# Shaping a minibinder against a coiled-coil protein

The target was a coiled coil domain-containing protein from Candidatus Moduliflexota, possibly just one domain of it. Its site was a largely helical surface of acidic and small nonpolar side chains.

Target sequence: MRREDKMQRERDNLEGKIASAKDKYVEKRQAEIDKWNTELEELDVKIAAAGVDAKARLAHEEHVRGLRQKRDEAKAKLSEIRSAGDDKWEDLKDGMENVWTSIKDGFEKIKAKF

Starting minibinder, 79 residues: SEVARVLREIESLAQQIEREMGNDQEAKRKLRAAQENVEKVLANTGATPEETAAALRVIIRFLIRLLGRVREKRRRAAQ

The two are predicted to dock like this:
């Protein structure tokens, strides 16, 4: 094998590893969003069945509405990462982490009330 | 009554999920939890019939989505 062919194969392999890392990151984050979708549906039911007064119910519904807005922001940021070039997608991850932390914290707070 | 109609729809959805979910333990757990929440809604003696029906419709939406996920899992397993 000539040196030129070996270097080309090494560049191709590195590009494949970068694209695979992005795909795995996106897959993991998408799975987390899918789990949150289900948990939001469960929270809707728990709130409806809680038998609390109207003021308490509306406060819980507003909290869940906020979580849905944050989930939608997370989906939008993940879409940006999917669309980003392989050499730029890691720069977008910092904004993703802030959104993820916020929504996890919000879920913990509402779940503690049930 | 509207409550009676909504309860019949819930029972129909629950039967469909049971027929299609097989050994999907997550679906079984979620269906059981939904049925328990129906009982909680019905036990709330302070709710008007309209409030009761509204709460039961939240459970209908949950069951429709659960059935969709059960069907999607089945379709993917058949590929």
């Amino acid at each position: 094998m000539r040196r030129e062919d070996k270097m080309q194969r090494e560049r191709d392999n590195l590009e494949g590893k970068i694209a695979s890392a992005k795909d795995k990151y996106v897959e993991k984050r998408q799975a987390e969003i899918d789990k949150w979708n289900t948990e939001l549906e469960e929270l809707d039911v728990k709130i409806a069945a809680a038998g609390v007064d109207a003021k308490a119910r509306l406060a819980h519904e507003e909290h869940v509405r906020g979580l849905r807005q944050k989930r939608d922001e997370a989906k939008a940021k993940l879409s940006e990462i999917r669309s980003a070039g392989d050499d730029k997608w890691e720069d977008l991850k910092d904004g993703m982490e802030n959104v993820w932390t916020s929504i996890k914290d919000g879920f913990e707070k509402i779940k503690a009330k049930f | 009554s509207e409550v009676a109609r909504v309860l019949r729809e819930i029972e129909s959805l629950a039967q469909q999920i049971e027929r299609e979910m097989g050994n999907d333990q997550e679906a079984k757990r979620k269906l059981r939890a939904a049925q328990e929440n129906v009982e909680k809604v019905l036990a709330n003696t302070g709710a008007t019939p309209e409030e009761t029906a509204a709460a039961l419709r939240v459970i209908i939406r949950f069951l429709i989505r659960l059935l969709g996920r059960v069907r999607e899992k089945r379709r993917r397993a058949a590929q």

The site ran from target T38, past the acidic E41, E42 and D44, to the nonpolar V45, A48 and A49. The binder faced it with helices 2 and 3.

All structures and binding outcomes here were computer predictions, with nothing measured. Each variant made one or more swaps in the parent sequence, the best binder up to that point, and was compared with it. Swaps were carried forward only after a predicted gain.

## 1. Position 58

Swapping V to T at position 58, in helix 3, gave a predicted loss. Both side chains rested against target D44, V45 and A48. Threonine has valine's shape with a hydroxyl replacing a methyl, so the likely cost was burying a polar group.

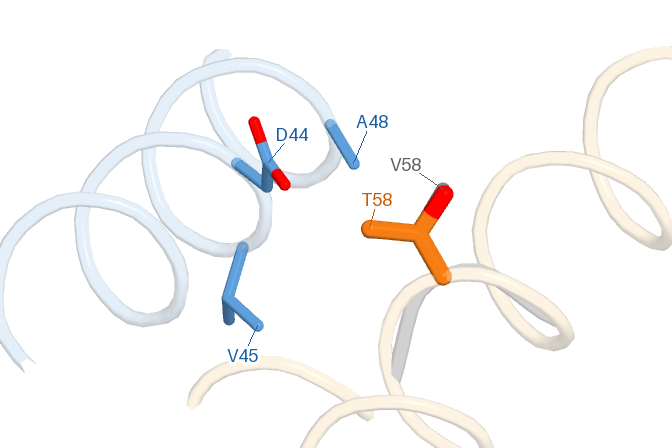
V to T at position 58 beside target D44, V45 and A48, with the old side chain gray, the new one orange and target residues blue. In every panel, a dashed line is a polar contact in that particular model; a bond that most other predictions lack is treated as absent in the text.

## 2. Position 62

F to L at position 62, in helix 3, caused a large predicted loss. The phenylalanine had lain across target E41, E42 and V45, whereas the leucine variant could not be placed reliably. Nonpolar character alone apparently could not replace the broad, flat ring.

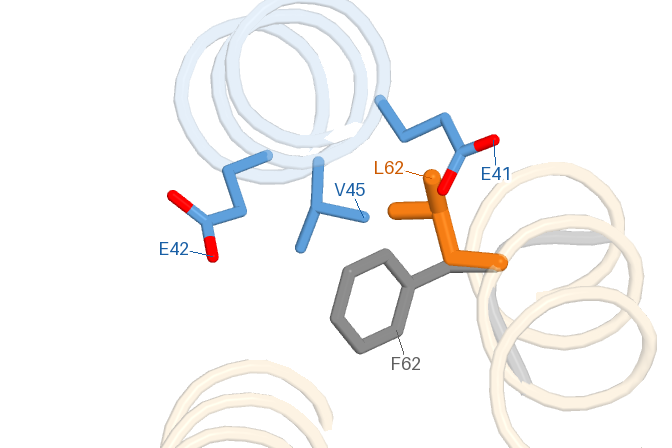
F to L at position 62, overlaid on the parent's pose, with target E41, E42 and V45.

## 3. Positions 40 and 44

This variant combined K to Q at position 40, in helix 2, with N to A at position 44, in a loop, for a predicted loss. K40 had only grazed target A49; Q40 settled against it and hydrogen-bonded to its backbone. A44 gave up the asparagine's faint contact with target G51. The new hydrogen bond did not ensure improvement, and neither swap could be blamed alone.

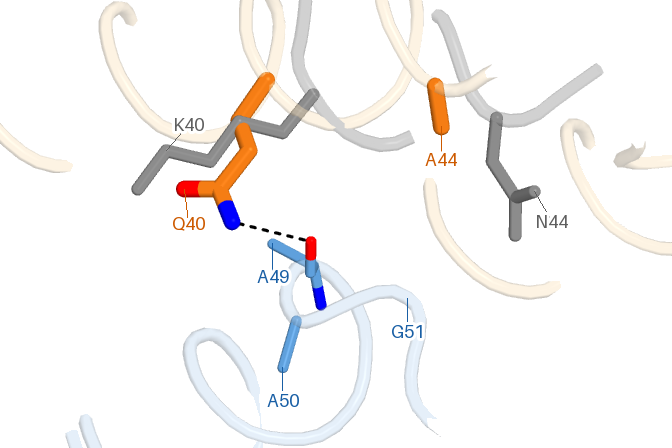
K to Q at position 40 and N to A at position 44, with target A49, A50 and G51.

## 4. Positions 65 and 69

R to V at position 65 and R to K at position 69, both in helix 3, produced a predicted loss. V65 escaped the arginine's proximity to positive target R68 but kept little of its contact with target E41. K69 exchanged a salt bridge to E41 for a hydrogen bond to target T38. Loosening both holds on E41 may have been the cost.

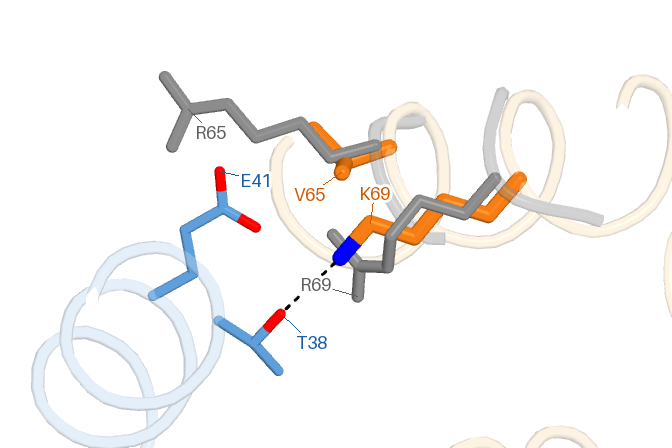
R to V at position 65 and R to K at position 69, with target T38 and E41.

## 5. Position 62

A predicted loss followed the swap of F to H at position 62. Histidine still met target V45 but lost the contacts with E41 and E42. Its smaller, more polar ring probably covered this patch less well.

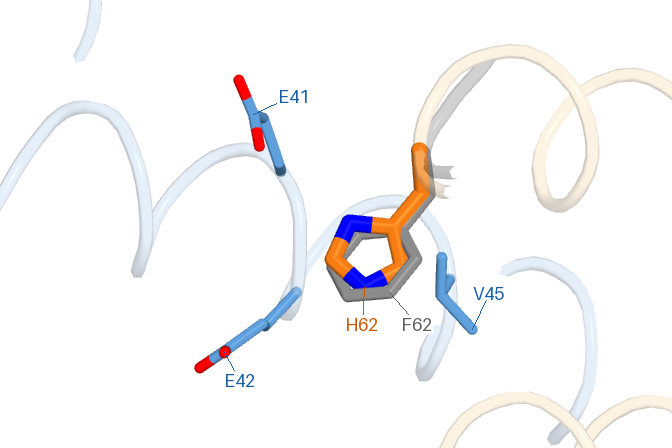
F to H at position 62, with target E41, E42 and V45.

## 6. Position 62

With F to M at position 62, the predicted loss was large. No dependable bound arrangement emerged, suggesting that a flexible chain was a poor substitute for a rigid ring over target E41, E42 and V45.

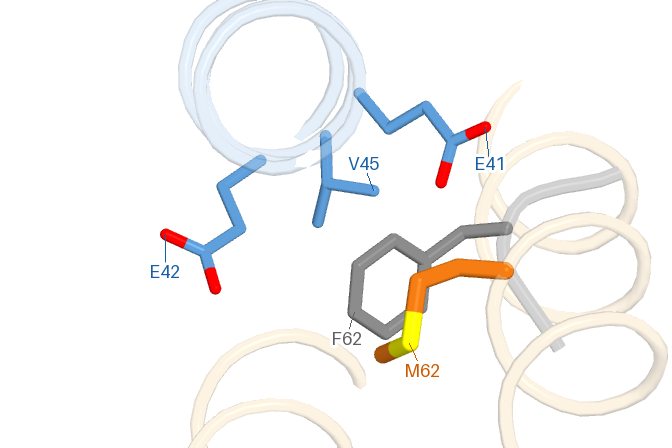
F to M at position 62, with target E41, E42 and V45.

## 7. Positions 44 and 65

N to Q at position 44 and R to L at position 65 left predicted binding about level. Q44 traded a light touch on target G51 for a hydrogen bond to the A49 backbone, while L65 lay against target T38 and E41.

Binder R61 gained salt bridges to target E41 and D44, though it neared target R68. Meanwhile, binder A55 lost target A48, and binder R69 lost its bridge to E41. These shifts may have cancelled out.

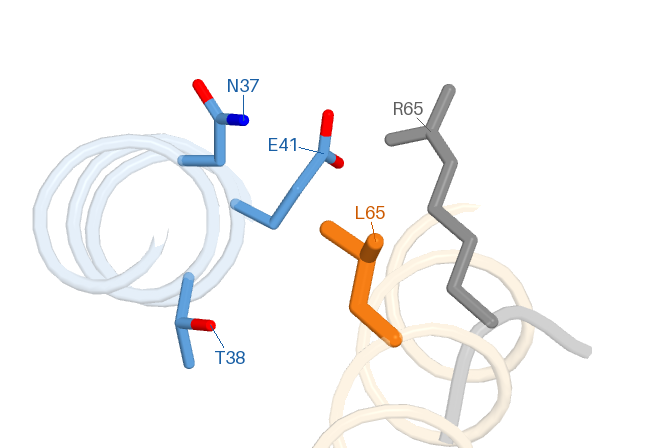
R to L at position 65, with target N37, T38 and E41.

## 8. Position 37

Swapping N to L at position 37, in helix 2, led to a large predicted loss. The asparagine had nestled against target V45 and A49, but the variant had no trustworthy placement. Although those neighbours are nonpolar, leucine's bulkier branched end may not have fitted.

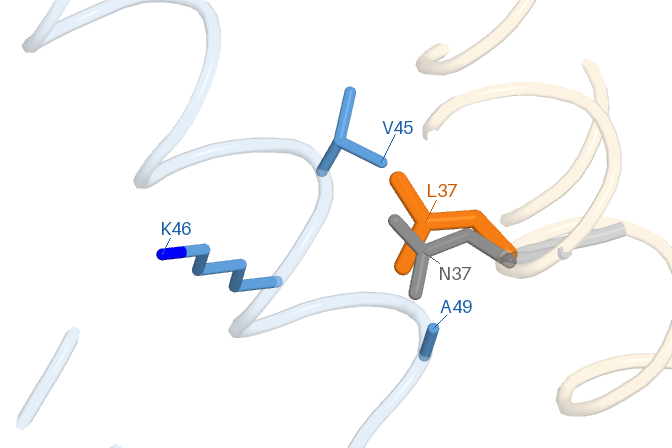
N to L at position 37, overlaid on the parent's pose, with target V45, K46 and A49.

## 9. Positions 30 and 55

K to R at position 30, in helix 2, and A to S at position 55, in helix 3, brought a predicted gain. Lysine had formed a salt bridge with target E42; arginine's broader charged group bridged both E41 and E42, and the side chain also met T38. S55 kept alanine's contact with target A48, adding hydrogen bonds to that residue's backbone and to target R57. Binder R29 also paired with E42, while binder E26 drew near the same negative charge.

The added polar bonds plausibly helped, though the credit could not be divided. Both swaps entered the parent sequence.

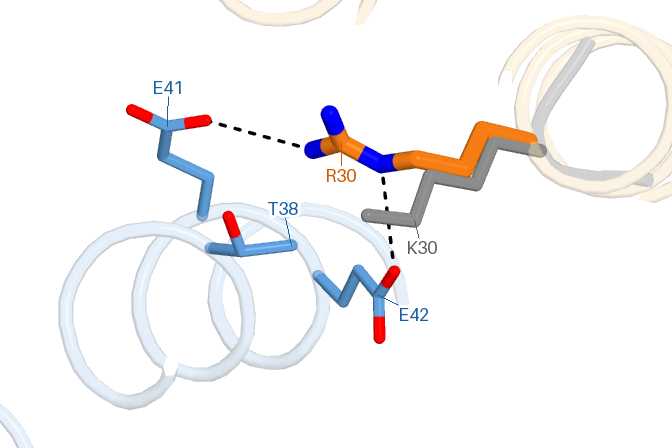
K to R at position 30, with target T38, E41 and E42.

## 10. Position 62

F to K at position 62 resulted in a large predicted loss. Lysine might seem suited to target E41 and E42, but the complex could not be modelled with confidence. Covering V45 and the glutamates' carbon stems probably mattered more here than matching charge.

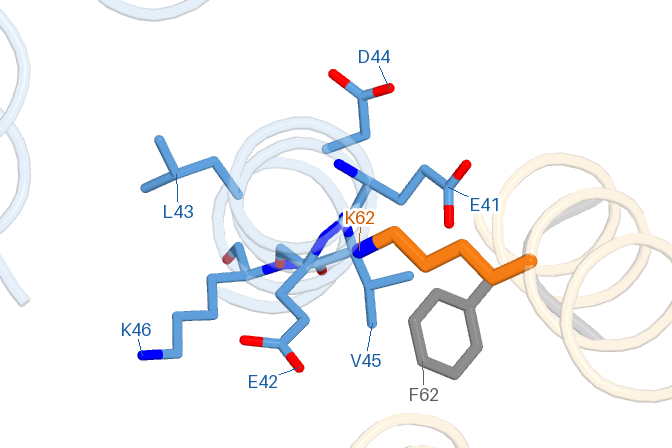
F to K at position 62, overlaid on the parent's pose, with target E41 through K46.

## 11. Positions 37 and 65

Pairing N to G at position 37 with R to A at position 65 made little predicted difference. G37 merely brushed target V45 and A49. A65 kept only slight contact with target E41, shedding both a salt bridge to it and the closeness to target R68. Binder K40 gained contact with A49, while binder V58 lost V45. Position 37 seemed to tolerate shrinking better than added bulk.

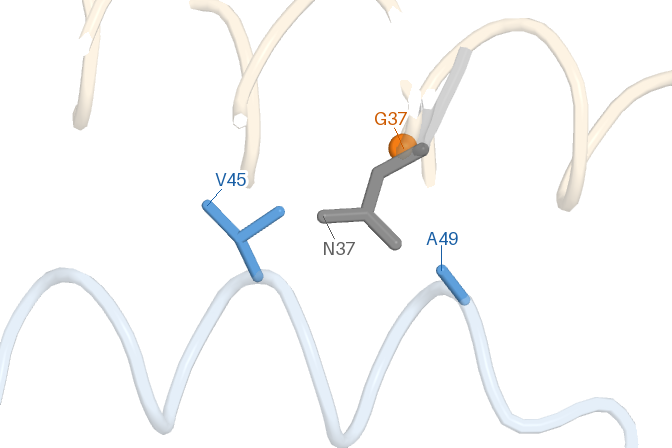
N to G at position 37, with target V45 and A49.

## 12. Position 62

F to M at position 62, now in the parent sequence carrying R30 and S55, gave a predicted loss. Methionine reached target V45 but missed E41 and E42. The penalty was milder than in variant 6, perhaps because the added polar bonds steadied the complex.

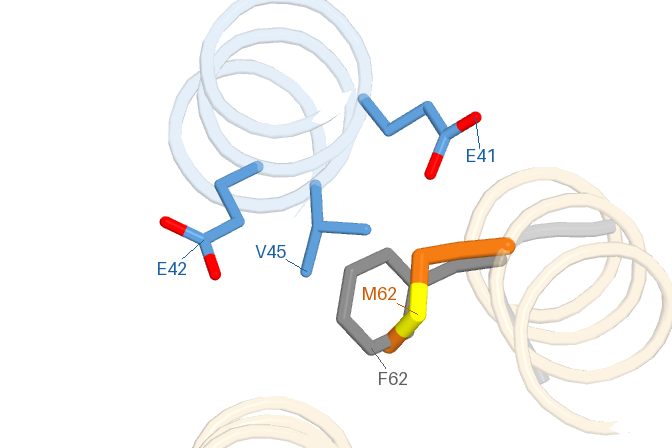
F to M at position 62, with target E41, E42 and V45.

## 13. Position 33

The swap of A to F at position 33, in helix 2, yielded a predicted gain. Alanine had made no lasting contact, whereas phenylalanine spread over target E42, V45 and K46. The ring probably filled unused space, covering the valine and the carbon portions of its charged neighbours. F33 joined the parent sequence.

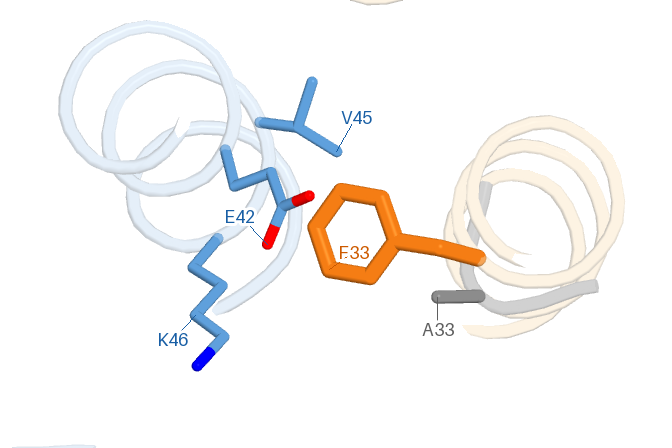
A to F at position 33, with target E42, V45 and K46.

## 14. Position 11

E to D at position 11, in helix 1, was neutral in the prediction. Neither residue engaged the target consistently, and the shorter side chain kept the same charge.

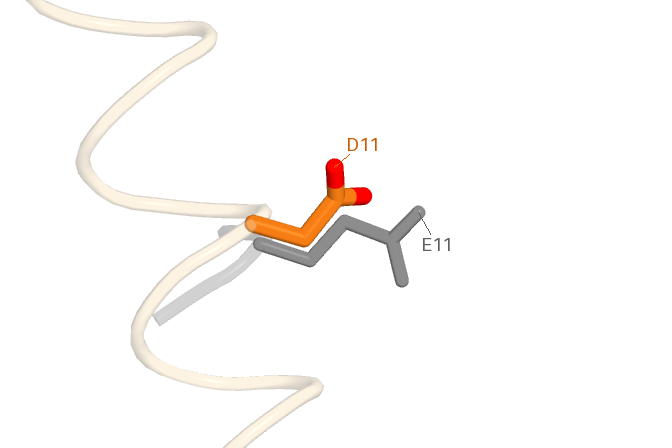
E to D at position 11, with no target residue near enough to draw.

## 15. Positions 30 and 55

Predicted binding held steady after R to L at position 30 and S to A at position 55. L30 replaced the salt bridges to target E41 and E42 with packing against T38 and E42. A55 stayed on target A48 without serine's hydrogen bonds.

Binder R69 gained a hydrogen bond to T38, and binder E26 no longer sat near E42. These shifts may have compensated, or the lost bonds may have mattered less with F33 present.

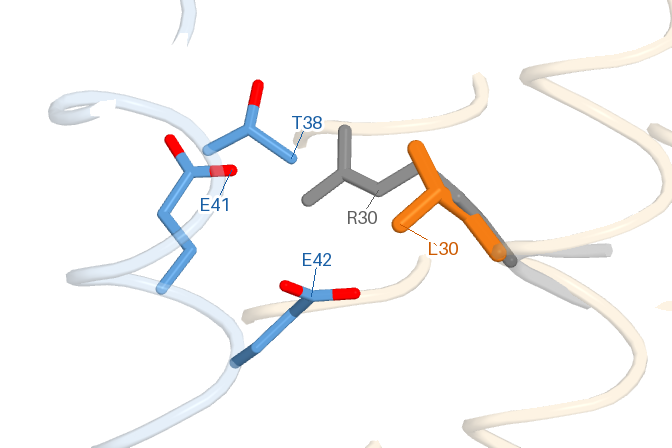
R to L at position 30, with target T38, E41 and E42.

## 16. Position 69

Swapping R to E at position 69 left the prediction essentially unchanged. A salt bridge to target E41 became a meeting of negative charges, and binder R30 lost its bridge to target E42. These unfavorable-looking contacts did not explain the result.

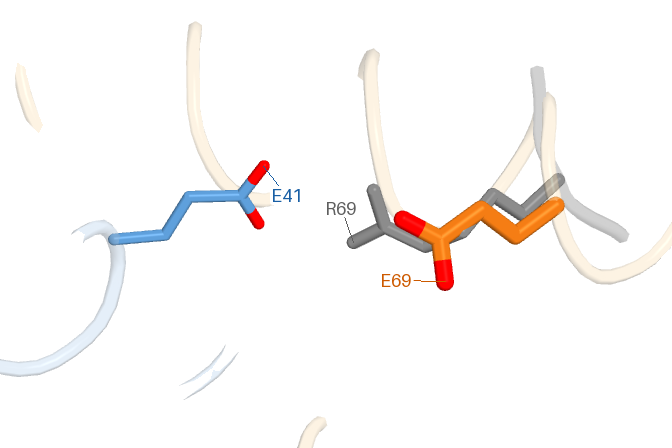
R to E at position 69, with target E41.

## 17. Positions 30 and 41

R to Y at position 30 and V to N at position 41, both in helix 2, produced a large predicted loss. Y30 lay against target T38 and E42 without arginine's salt bridges. N41 exchanged valine's nonpolar contact with target A49 for a hydrogen bond to the A50 backbone. Binder N37 also lost A49, and binder S55 lost target R57, although binder E26 no longer crowded E42.

Because leucine at position 30 had been tolerated with similar contacts, uncovering A49 seemed the likelier cause. Tyrosine's bulk could not be ruled out.

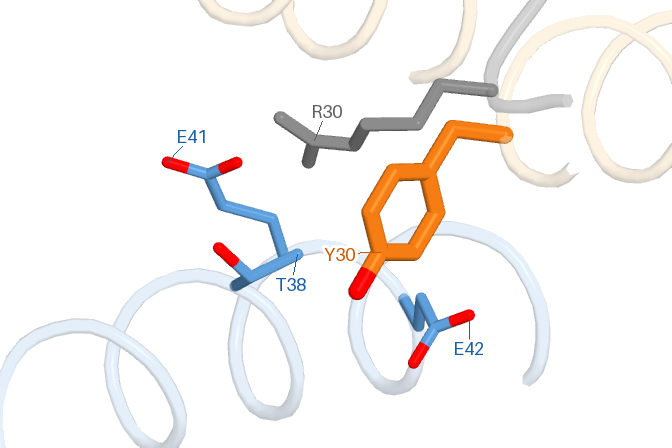
R to Y at position 30, with target T38, E41 and E42.

## 18. Positions 6 and 30

V to D at position 6, in helix 1, with R to K at position 30 gave no appreciable predicted change. Position 6 had no regular target partner either way. K30 hydrogen-bonded to target T38 instead of bridging E41 and E42, again suggesting that those bridges were dispensable in this parent sequence.

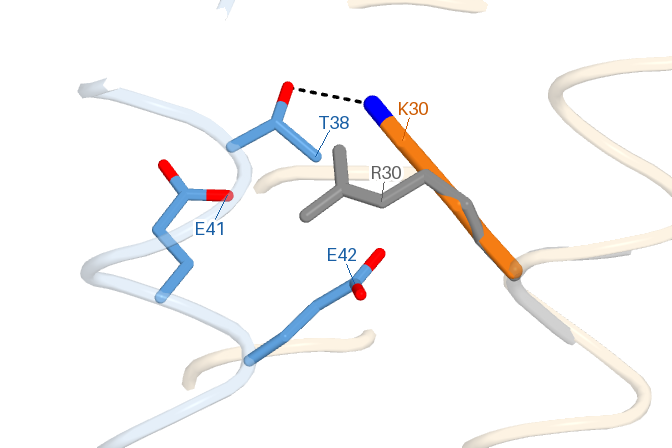
R to K at position 30, with target T38, E41 and E42.

## 19. Positions 11 and 45

Neither a predicted gain nor a loss came from E to D at position 11 with T to K at position 45, in a loop. Both positions lacked persistent target contacts before and after, which probably explained the indifference.

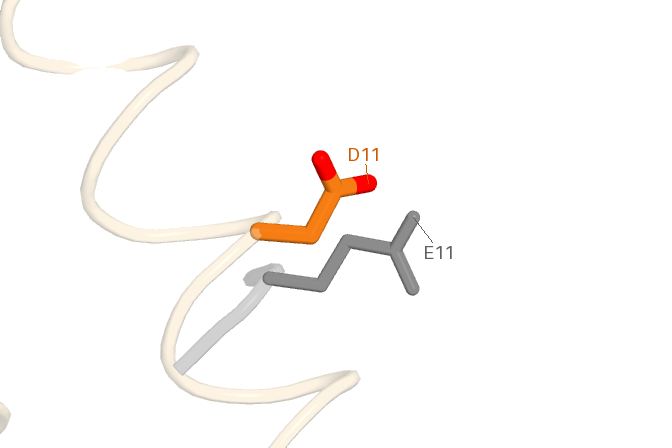
E to D at position 11, with no target residue within drawing range.

## What the predictions favored

The best design was variant 13, which carried K to R at position 30, A to F at position 33 and A to S at position 55. It showed a large predicted gain over the start, with a confidently modelled interface.

Final sequence: SEVARVLREIESLAQQIEREMGNDQEAKRRLRFAQENVEKVLANTGATPEETAASLRVIIRFLIRLLGRVREKRRRAAQ

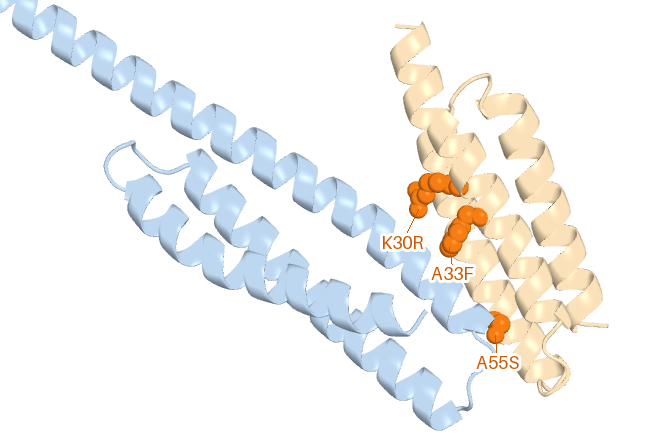
The whole final complex, with the target pale blue, the binder pale orange and side chains that differ from the start as orange spheres.

The predictions favored close, mostly nonpolar coverage of target V45, A48 and A49. On the binder, this meant phenylalanine at positions 33 and 62, valine at 58 and probably a nonpolar residue at 41. Binder I59 also met V45 but was never varied. Position 37 suited a compact side chain.

Around that core, binder R30 and S55 were favored as a pair, reaching the target's glutamates, A48 backbone and R57. Once F33 was present, however, both could be replaced with little predicted effect, and position 69 even accepted a reversed charge.

The swaps to avoid, on these predictions, lay mainly in the core: leucine, methionine, histidine or lysine at 62, threonine at 58 and leucine at 37. The pairings Y30 with N41, Q40 with A44, and V65 with K69 were also disfavored. Overall, fitting the nonpolar patch appeared to matter more than any single salt bridge.